# Side-chain swaps in an antibody against the arsenical resistance operon repressor

A lone tryptophan stands out among the arginines of our site, a patch of helix, strand and loop on the arsenical resistance operon repressor. Facing it is an antibody Fv.

Target sequence: MSEDVTIATRQRRTKAPGDADCGTDPLCCVPLGDAGFTEADAERVANVLKAMGDPARVRVLALIRGALSGEVCVGELVEPLGLSQPTVSHHLRVMTEAGLLRRERRGSWAWYSINADRLAEIRTLLA

Starting binder: VH: QVQLQQSGPRLVRPSQTLSLTCAISGDSVTSTKVVWSWIRQSPSRGLEWLGRTYVSDKQENDYAVSVKSRITVNPDTSRNQFTLQLNSVTPEDTALYYCAREEFYDDWSDFEYIAYWGQGTLVTVSS VL: QSALTQPASVSGSPGQSITISCTGTSSLVRFMDYVNWYQQHPDKAPKVLLYETSKRPSGVSSRFSGSKSGNTASLTISGLQAEDQADYHCSSDASESTSVFGGGTKLTVL

Predicted complex (target, then binder):
């Protein structure tokens, strides 16, 4: 039995008809299902995790979560991050394209907020 | 093809309001991808960006610090144009005035450049 | 003084390459992220030559190129032609979502 069952803890193990002791049942070693976590789900989650895997982007998340409105524009991030506006915009684009952030243009600035659904998926996987 | 046609008086007395109009063809003043602005040019100050309006669900305006207390830029959706009003003019406001259409560098940028310029209107402020 | 400094004039002979500088003050660190360049012939409105420091709009000759190092942007014109005689203006963002222009450079083709 694989120690990796913890990743698929919501996955039900299928027992053959007439189940008894796993050591006497020829179907005890059944294949692991995907537990409703598809290859597409894994790709989406991996893209979010890759987008989070940068010190500047982790700081971006912290700053957005700390904002009273729950959203920020590029201009509000430049000074706290100590980065140029184009560099901040690059990070925000990487995070938005990965699905971690939502973006809405309002006038000369675009505004960014955290995509709570994607964060919820990450919390579920890691919990 | 986008074209900008300016109109307005060429002589204004000190303390009065300078009013100029920019008629737009080939685009809408309510376009959400562009910004509408005014610039002036004089021998002593060169090119001087004055202000802009961005029209979407709400009007957003930015004005140069030097004129912020005296300037208003307004869209007119019914005539597909936008206007400059500069209050309390002095002879130092004598200049060649341009209207302009600014575009963002791309969909992800918060930076603009002036893609289209009007023909210019020389305004003299004199008693 | 203007927040963007350009030489008042430059000159060159046909076929040469020339460079026009645009320098921001030290208080403009965020200000010089990108620079735009405009060409203005006598008695005509300016027109965009380069945006985003080095990008050429459709219809602008590849003889025009741009670069930036620190707080100085450069416009380079290669293969100088008589029609390049004009005023050249740089611009960049200022604080609070505003824009500024340099003082302009008059290019004379000898």
């Amino acid at each position: 039995m694989s120690e990796d069952v913890t990743i698929a803890t919501r996955q039900r193990r299928t027992k053959a008809p007439g189940d008894a002791d796993c050591g006497t049942d020829p179907l005890c070693c059944v294949p692991l299902g995907d537990a409703g976590f598809t290859e597409a789900d894994a790709e989406r989650v991996a893209n979010v995790l890759k987008a989070m895997g940068d010190p500047a982007r982790v700081r971006v998340l912290a700053l957005i979560r700390g904002a009273l409105s729950g959203e920020v524009c590029v201009g509000e991030l430049v000074e706290p991050l100590g980065l140029s506006q184009p560099t901040v915009s690059h990070h925000l684009r990487v995070m938005t394209e990965a699905g971690l952030l939502r973006r809405e243009r309002r006038g000369s600035w675009a505004w960014y907020s955290i995509n709570a659904d994607r964060l919820a998926e990450i919390r579920t996987l890691l919990a | 093809q986008v074209q900008l046609q300016q109109s307005g008086p060429r002589l204004v007395r000190p303390s009065q309001t300078l009013s100029l109009t920019c008629a737009i063809s080939g685009d809408s003043v309510t376009s959400t991808k562009v910004v509408w602005s005014w610039i002036r040019q004089s021998p002593s100050r060169g090119l001087e960006w004055l202000g802009r309006t961005y029209v979407s669900d709400k009007q957003e305006n930015d004005y140069a610090v030097s004129v912020k207390s005296r300037i208003t830029v307004n869209p007119d959706t019914s005539r597909n144009q936008f206007t400059l009003q500069l209050n309390s003019v002095t002879p130092e406001d004598t200049a060649l005035y341009y209207c302009a259409r600014e575009e963002f560098y791309d969909d992800w940028s918060d930076f603009e450049y002036i893609a289209y310029w009007g023909q210019g209107t020389l305004v003299t402020v004199s008693s | 003084q203007s927040a963007l400094t350009q030489p008042a004039s430059v000159s060159g002979s046909p076929g040469q390459s020339i460079t026009i500088s645009c320098t921001g003050t030290s208080s403009l660190v965020r200000f010089m992220d990108y620079v735009n360049w405009y060409q203005q012939h006598p008695d005509k409105a300016p027109k965009v030559l380069l945006y985003e420091t080095s990008k050429r709009p459709s219809g602008v000759s590849s003889r025009f190129s741009g670069s930036k190092s620190g707080n100085t942007a450069s416009l380079t014109i290669s293969g100088l032609q008589a029609e390049d005689q004009a005023d050249y203006h740089c611009s960049s963002d200022a604080s609070e979502s505003t824009s500024v222009f340099g003082g302009g450079t008059k290019l004379t083709v000898l």

None of these binders has been made or assayed, so every structure and binding effect is a prediction. Binder residues carry the label VH or VL, and unlabelled residues belong to the target. Numbering runs sequentially along each chain. Each mutant is built on the current lead and compared with it, beginning with the starting binder.

## VH E112L

Can you tell me how binding shifts, if at all, with VH E112L?

Prediction: It shifts sharply upward.

This CDR-H3 glutamate hydrogen-bonds to the target's S108, which leucine only grazes. Meanwhile, VH Y54 gains packing and a hydrogen bond with S108, and VH K58 settles against R106. Removing the charge may let the target's loop sit more comfortably against CDR-H2. This mutant becomes the current lead.

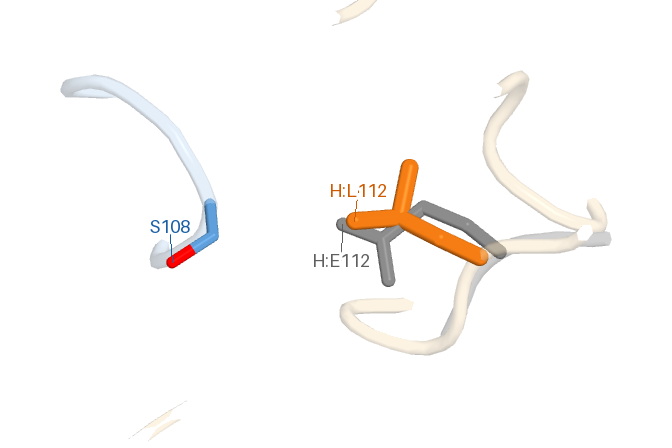
VH E112L beside S108, with the old side chain gray, the new one orange and target residues blue. Dashes in these pictures mark polar contacts in a single prediction; only those that persist from model to model count as bonds in the text.

## VH Y54L

Is the VH Y54L mutant a weaker or stronger partner for the target?

Prediction: Weaker, it appears.

The CDR-H2 tyrosine lies against G107 and S108 and hydrogen-bonds to the latter. Leucine keeps only G107, while VH K58 loses R106 and VH Q59 loses its hydrogen bonds to S108. The ring probably helps seat this whole stretch, and we keep it.

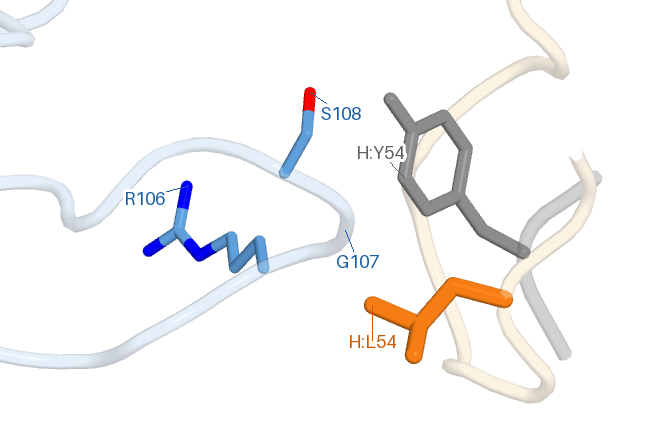
VH Y54L with the target's R106, G107 and S108.

## VH D110L

Up, down or flat: where does binding go after VH D110L?

Prediction: Far down.

This CDR-H3 aspartate forms a salt bridge with R105, rests against W109 and hydrogen-bonds to the backbone of A110. Leucine can make neither polar interaction, which may be why no reliable binding arrangement emerges. The aspartate stays.

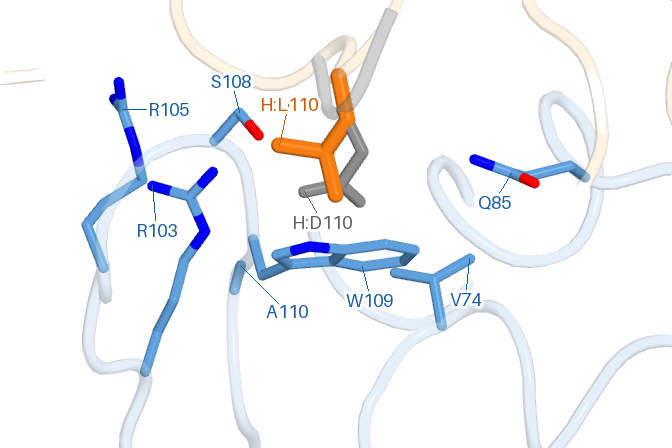
VH D110L among target residues including R105, W109 and A110.

## VH S109F

Does VH S109F reduce the binder's affinity for the target?

Prediction: Yes, it reduces it greatly.

The serine, also in CDR-H3, makes a backbone hydrogen bond to R105. Phenylalanine has the same backbone, yet the mutant cannot be placed with confidence. A bulky ring plausibly prevents the close approach that the bond requires, and we drop the swap.

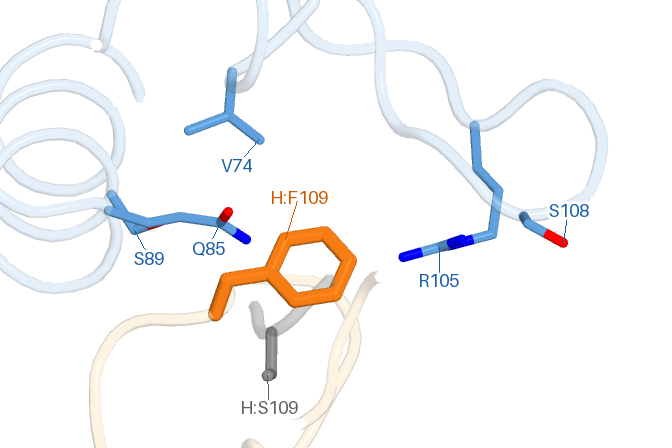
VH S109F among target residues including Q85, S89 and R105.

## VL S97G

What is VL S97G likely to do to binding?

Prediction: Likely next to nothing.

Glycine gives up this CDR-L3 serine's hydrogen bond to W109. VH Y54 also lets go of S108, and VH Q59 of R106. These contacts seem dispensable here, a reminder that a hydrogen bond may barely repay the cost of displacing water. The current lead is unchanged.

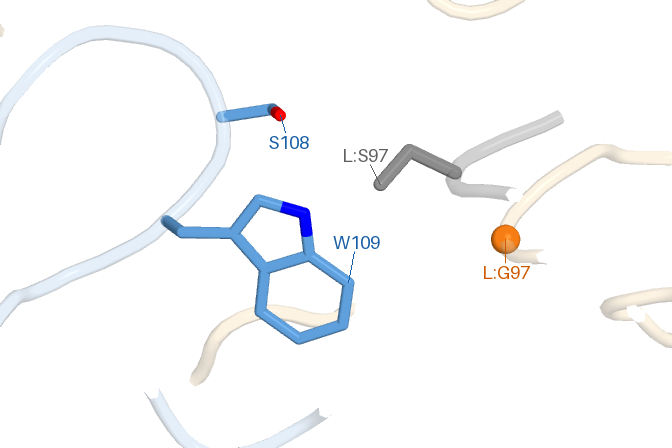
VL S97G beside the target's S108 and W109.

## VH E60Y

If the binder carries VH E60Y, does its binding get stronger?

Prediction: Yes, it gets stronger.

In the current lead, this CDR-H2 glutamate has no lasting contact with the target. Tyrosine lies against R106 and G107. VH Y54 trades its S108 contacts for packing against R105, and VH K58 leaves R106. The new aromatic surface on the target's turn probably outweighs those losses. We carry this swap forward.

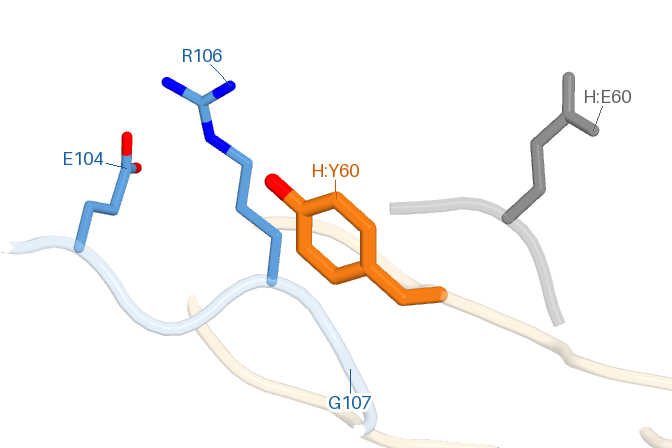
VH E60Y near E104, R106 and G107, with the old binder laid onto the new pose.

## VH D110Y

How does binding shift, if at all, with VH D110Y?

Prediction: It shifts steeply downward.

We again remove the carboxylate that pairs with R105 and the backbone of A110, and again get no trustworthy pose. Tyrosine can hydrogen-bond, but it is large and neutral. Together with leucine, it suggests that this position needs a compact negative charge. We keep the current lead.

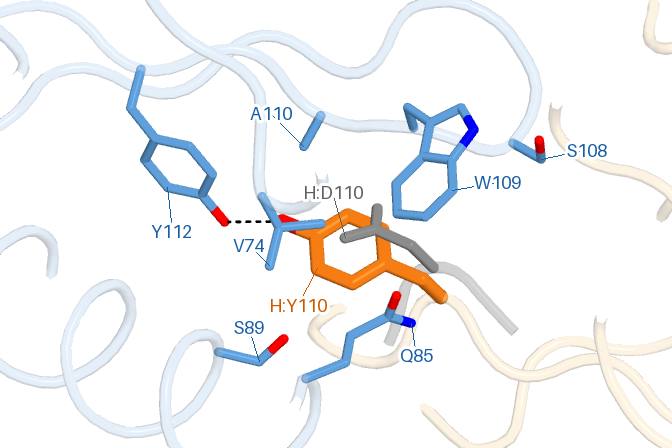
VH D110Y among target residues including W109, A110 and Y112.

## VH W108V

Does VH W108V make a weaker or a stronger partner?

Prediction: Much weaker, it appears.

This CDR-H3 tryptophan spans R93, T96 and E97 on a helix and R103 on a strand. With valine, the binder adopts a different pose, and the residue ends up against C73 and W109. Valine is presumably too small to bridge helix and strand, so the tryptophan stays.

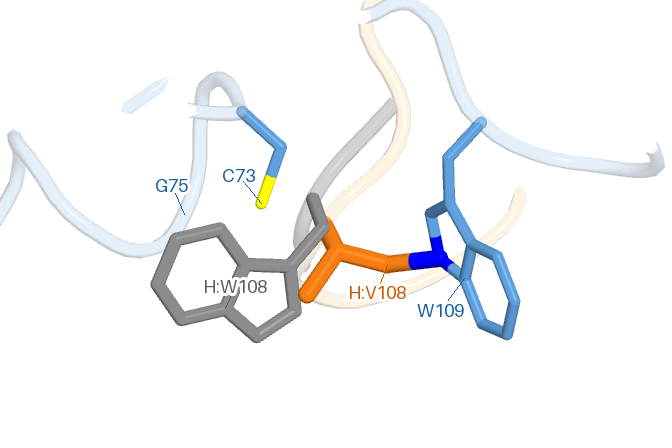
VH W108V near C73, G75 and W109, with the old binder laid onto the new pose.

## VH S31N + VL F31Y

Up, down or flat: binding after VH S31N + VL F31Y?

Prediction: Up.

In CDR-H1, neither serine nor asparagine holds a steady contact. In CDR-L1, tyrosine rests against V78 on a target helix, whereas phenylalanine has no regular partner. That contact is a tempting explanation, but the swaps arrive together and we cannot credit either alone. Both join the current lead.

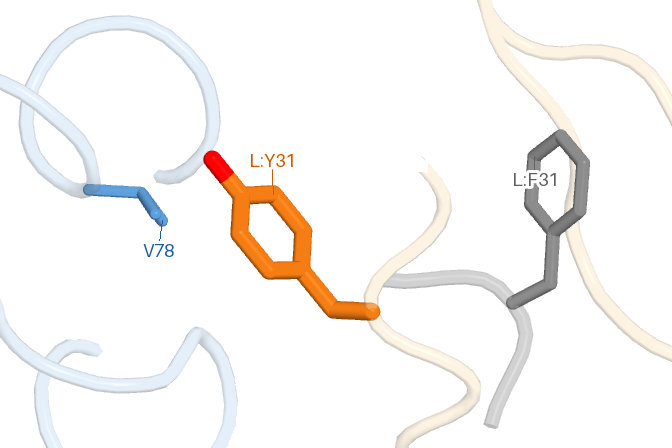
VL F31Y beside V78, with the old binder laid onto the new pose.

## VL D93I + VL S97G

Does VL D93I + VL S97G reduce affinity?

Prediction: Yes, by a wide margin.

Neither aspartate nor isoleucine at VL 93 steadily touches the target, and glycine replaces the W109 hydrogen bond with a faint brush against S108 and W109. VH D107 gains a backbone hydrogen bond to R105, but VH F111 and VL D33 both lose P86.

Since VL S97G alone is about neutral in an earlier lead, suspicion falls on the isoleucine or the combination, perhaps through a reshaped CDR-L3. Neither swap is kept.

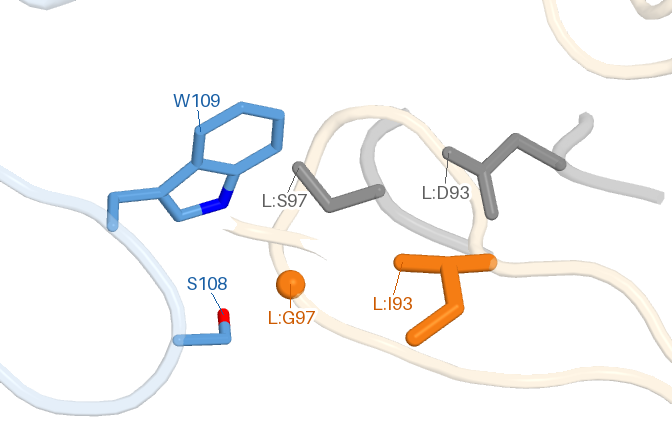
VL D93I + VL S97G with the target's S108 and W109.

## VH S109Y

What should we expect VH S109Y to do to binding?

Prediction: Likely diminish it severely.

Tyrosine reaches S89, but the backbone hydrogen bond to R105 disappears. VH Y54 picks up R106 and VH L112 picks up S108, while VH Y60 loses G107 and VH F111 loses P86. As with phenylalanine, the ring seems too bulky for CDR-H3 to sit as before. We retain serine.

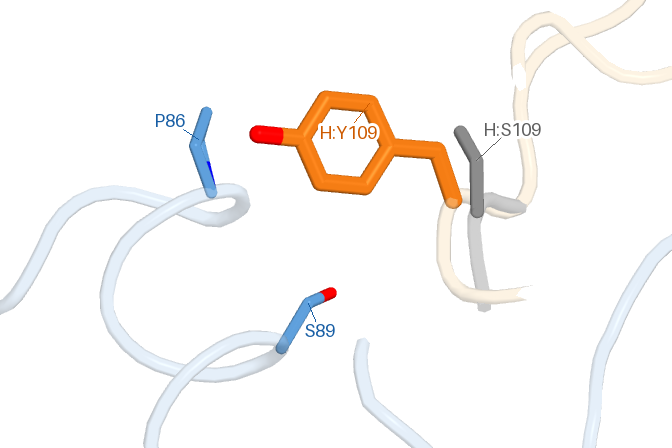
VH S109Y beside the target's P86 and S89.

## VH D107E

With VH D107E, would binding get stronger?

Prediction: No, it would stay about the same.

Both residues make the same backbone hydrogen bond from CDR-H3 to R103. The charge is conserved and the contact runs through the main chain, so one extra methylene apparently matters little. The current lead stands.

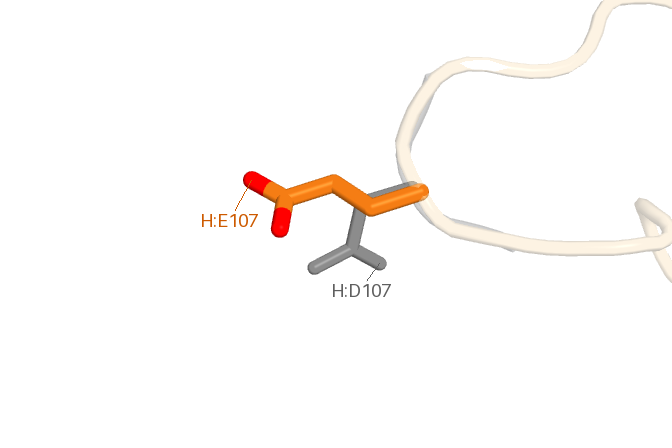
VH D107E, with no target residue close enough to be drawn.

## VH W108N

Can you say which way binding shifts, if any, with VH W108N?

Prediction: It shifts a long way down.

The packing across R93, T96, E97 and R103 goes, and asparagine meets W109 in a different binding pose. A small amide seems no better than valine at replacing the broad indole ring. We set this mutant aside.

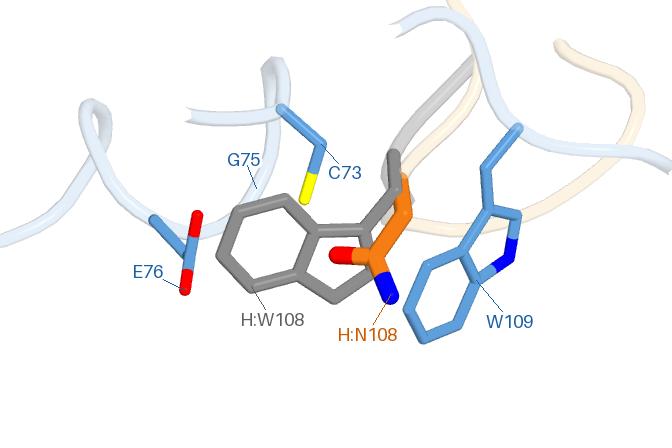
VH W108N near C73, G75, E76 and W109, with the old binder laid onto the new pose.

## VH Y60N + VH F111I

Is VH Y60N + VH F111I a weaker or stronger partner?

Prediction: Far weaker, it appears.

Two rings go at once: the CDR-H2 tyrosine on R106 and G107, and the CDR-H3 phenylalanine on Q85 and P86. With no dependable pose for the mutant, we can suspect lost packing but cannot divide the blame. Both rings stay.

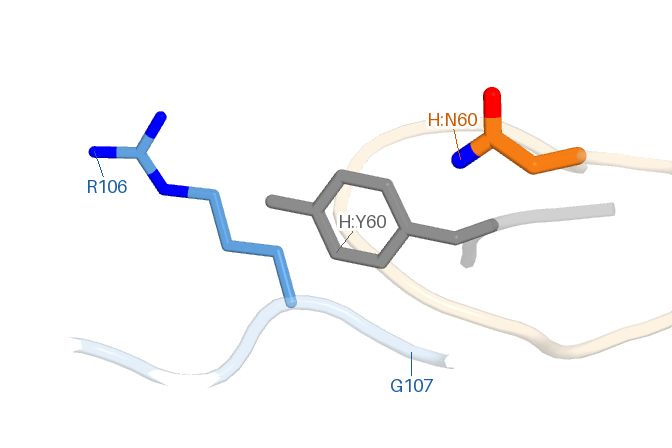
VH Y60N with the target's R106 and G107.

## VH W108D

Up, down or flat after VH W108D?

Prediction: Down, and heavily.

You might imagine aspartate pairing with R93 or R103, but no convincing complex emerges. It lacks tryptophan's broad surface, and it may also be repelled by E97. The swap is not kept.

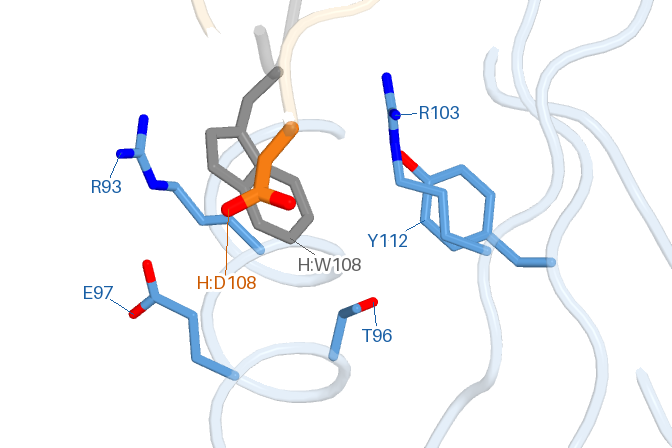
VH W108D with the target's R93, T96, E97, R103 and Y112.

## VH W108S

Does VH W108S lower affinity for the target?

Prediction: Yes, it lowers it greatly.

Serine touches W109 instead of tryptophan's four partners, and the pose shifts. VH D110 moves its salt bridge from R105 to R103 and meets V74. VH S109 loses its backbone bond to R105, and VH F104 loses S108. The tryptophan thus appears to hold CDR-H3 in register, and we keep it.

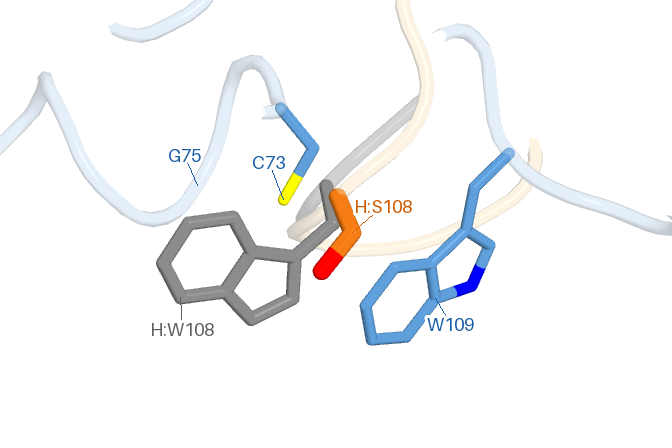
VH W108S near C73, G75 and W109, with the old binder laid onto the new pose.

## VH S31N + VH E60Y + VH E112L + VL F31Y

These swaps give the best design of the series, with a confidently modelled interface and far better predicted binding than the start.

Final binder: VH: QVQLQQSGPRLVRPSQTLSLTCAISGDSVTNTKVVWSWIRQSPSRGLEWLGRTYVSDKQYNDYAVSVKSRITVNPDTSRNQFTLQLNSVTPEDTALYYCAREEFYDDWSDFLYIAYWGQGTLVTVSS VL: QSALTQPASVSGSPGQSITISCTGTSSLVRYMDYVNWYQQHPDKAPKVLLYETSKRPSGVSSRFSGSKSGNTASLTISGLQAEDQADYHCSSDASESTSVFGGGTKLTVL

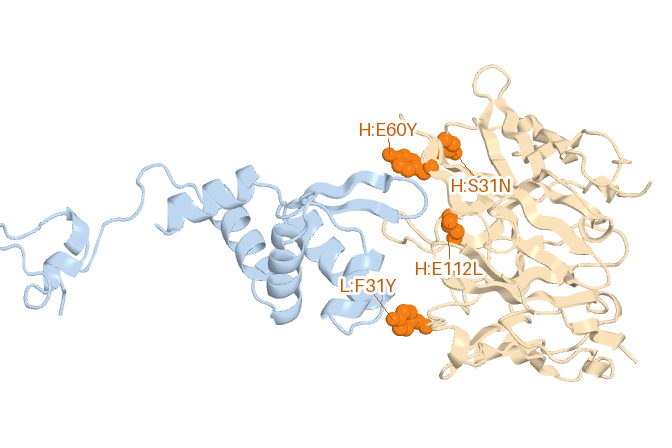
The final complex, with the target pale blue, the binder pale orange and the side chains that differ from the start as orange spheres.

So what does this target want? The predictions favor a CDR-H3 with tryptophan at VH 108 spanning helix and strand, a small serine at VH 109 allowing a backbone bond to R105, and aspartate at VH 110 pairing with that arginine. VH 107 accepts either acidic residue.

Around this core, they favor tyrosines at VH 54 and VH 60 against R105 to G107, and leucine over glutamate at VH 112. Tyrosine at VL 31, asparagine at VH 31, phenylalanine at VH 111 and aspartate at VL 93 have support only from paired swaps.

Above all, the predictions argue against shrinking VH 108, crowding VH 109 with a ring, or trading the charge at VH 110 for a larger neutral side chain.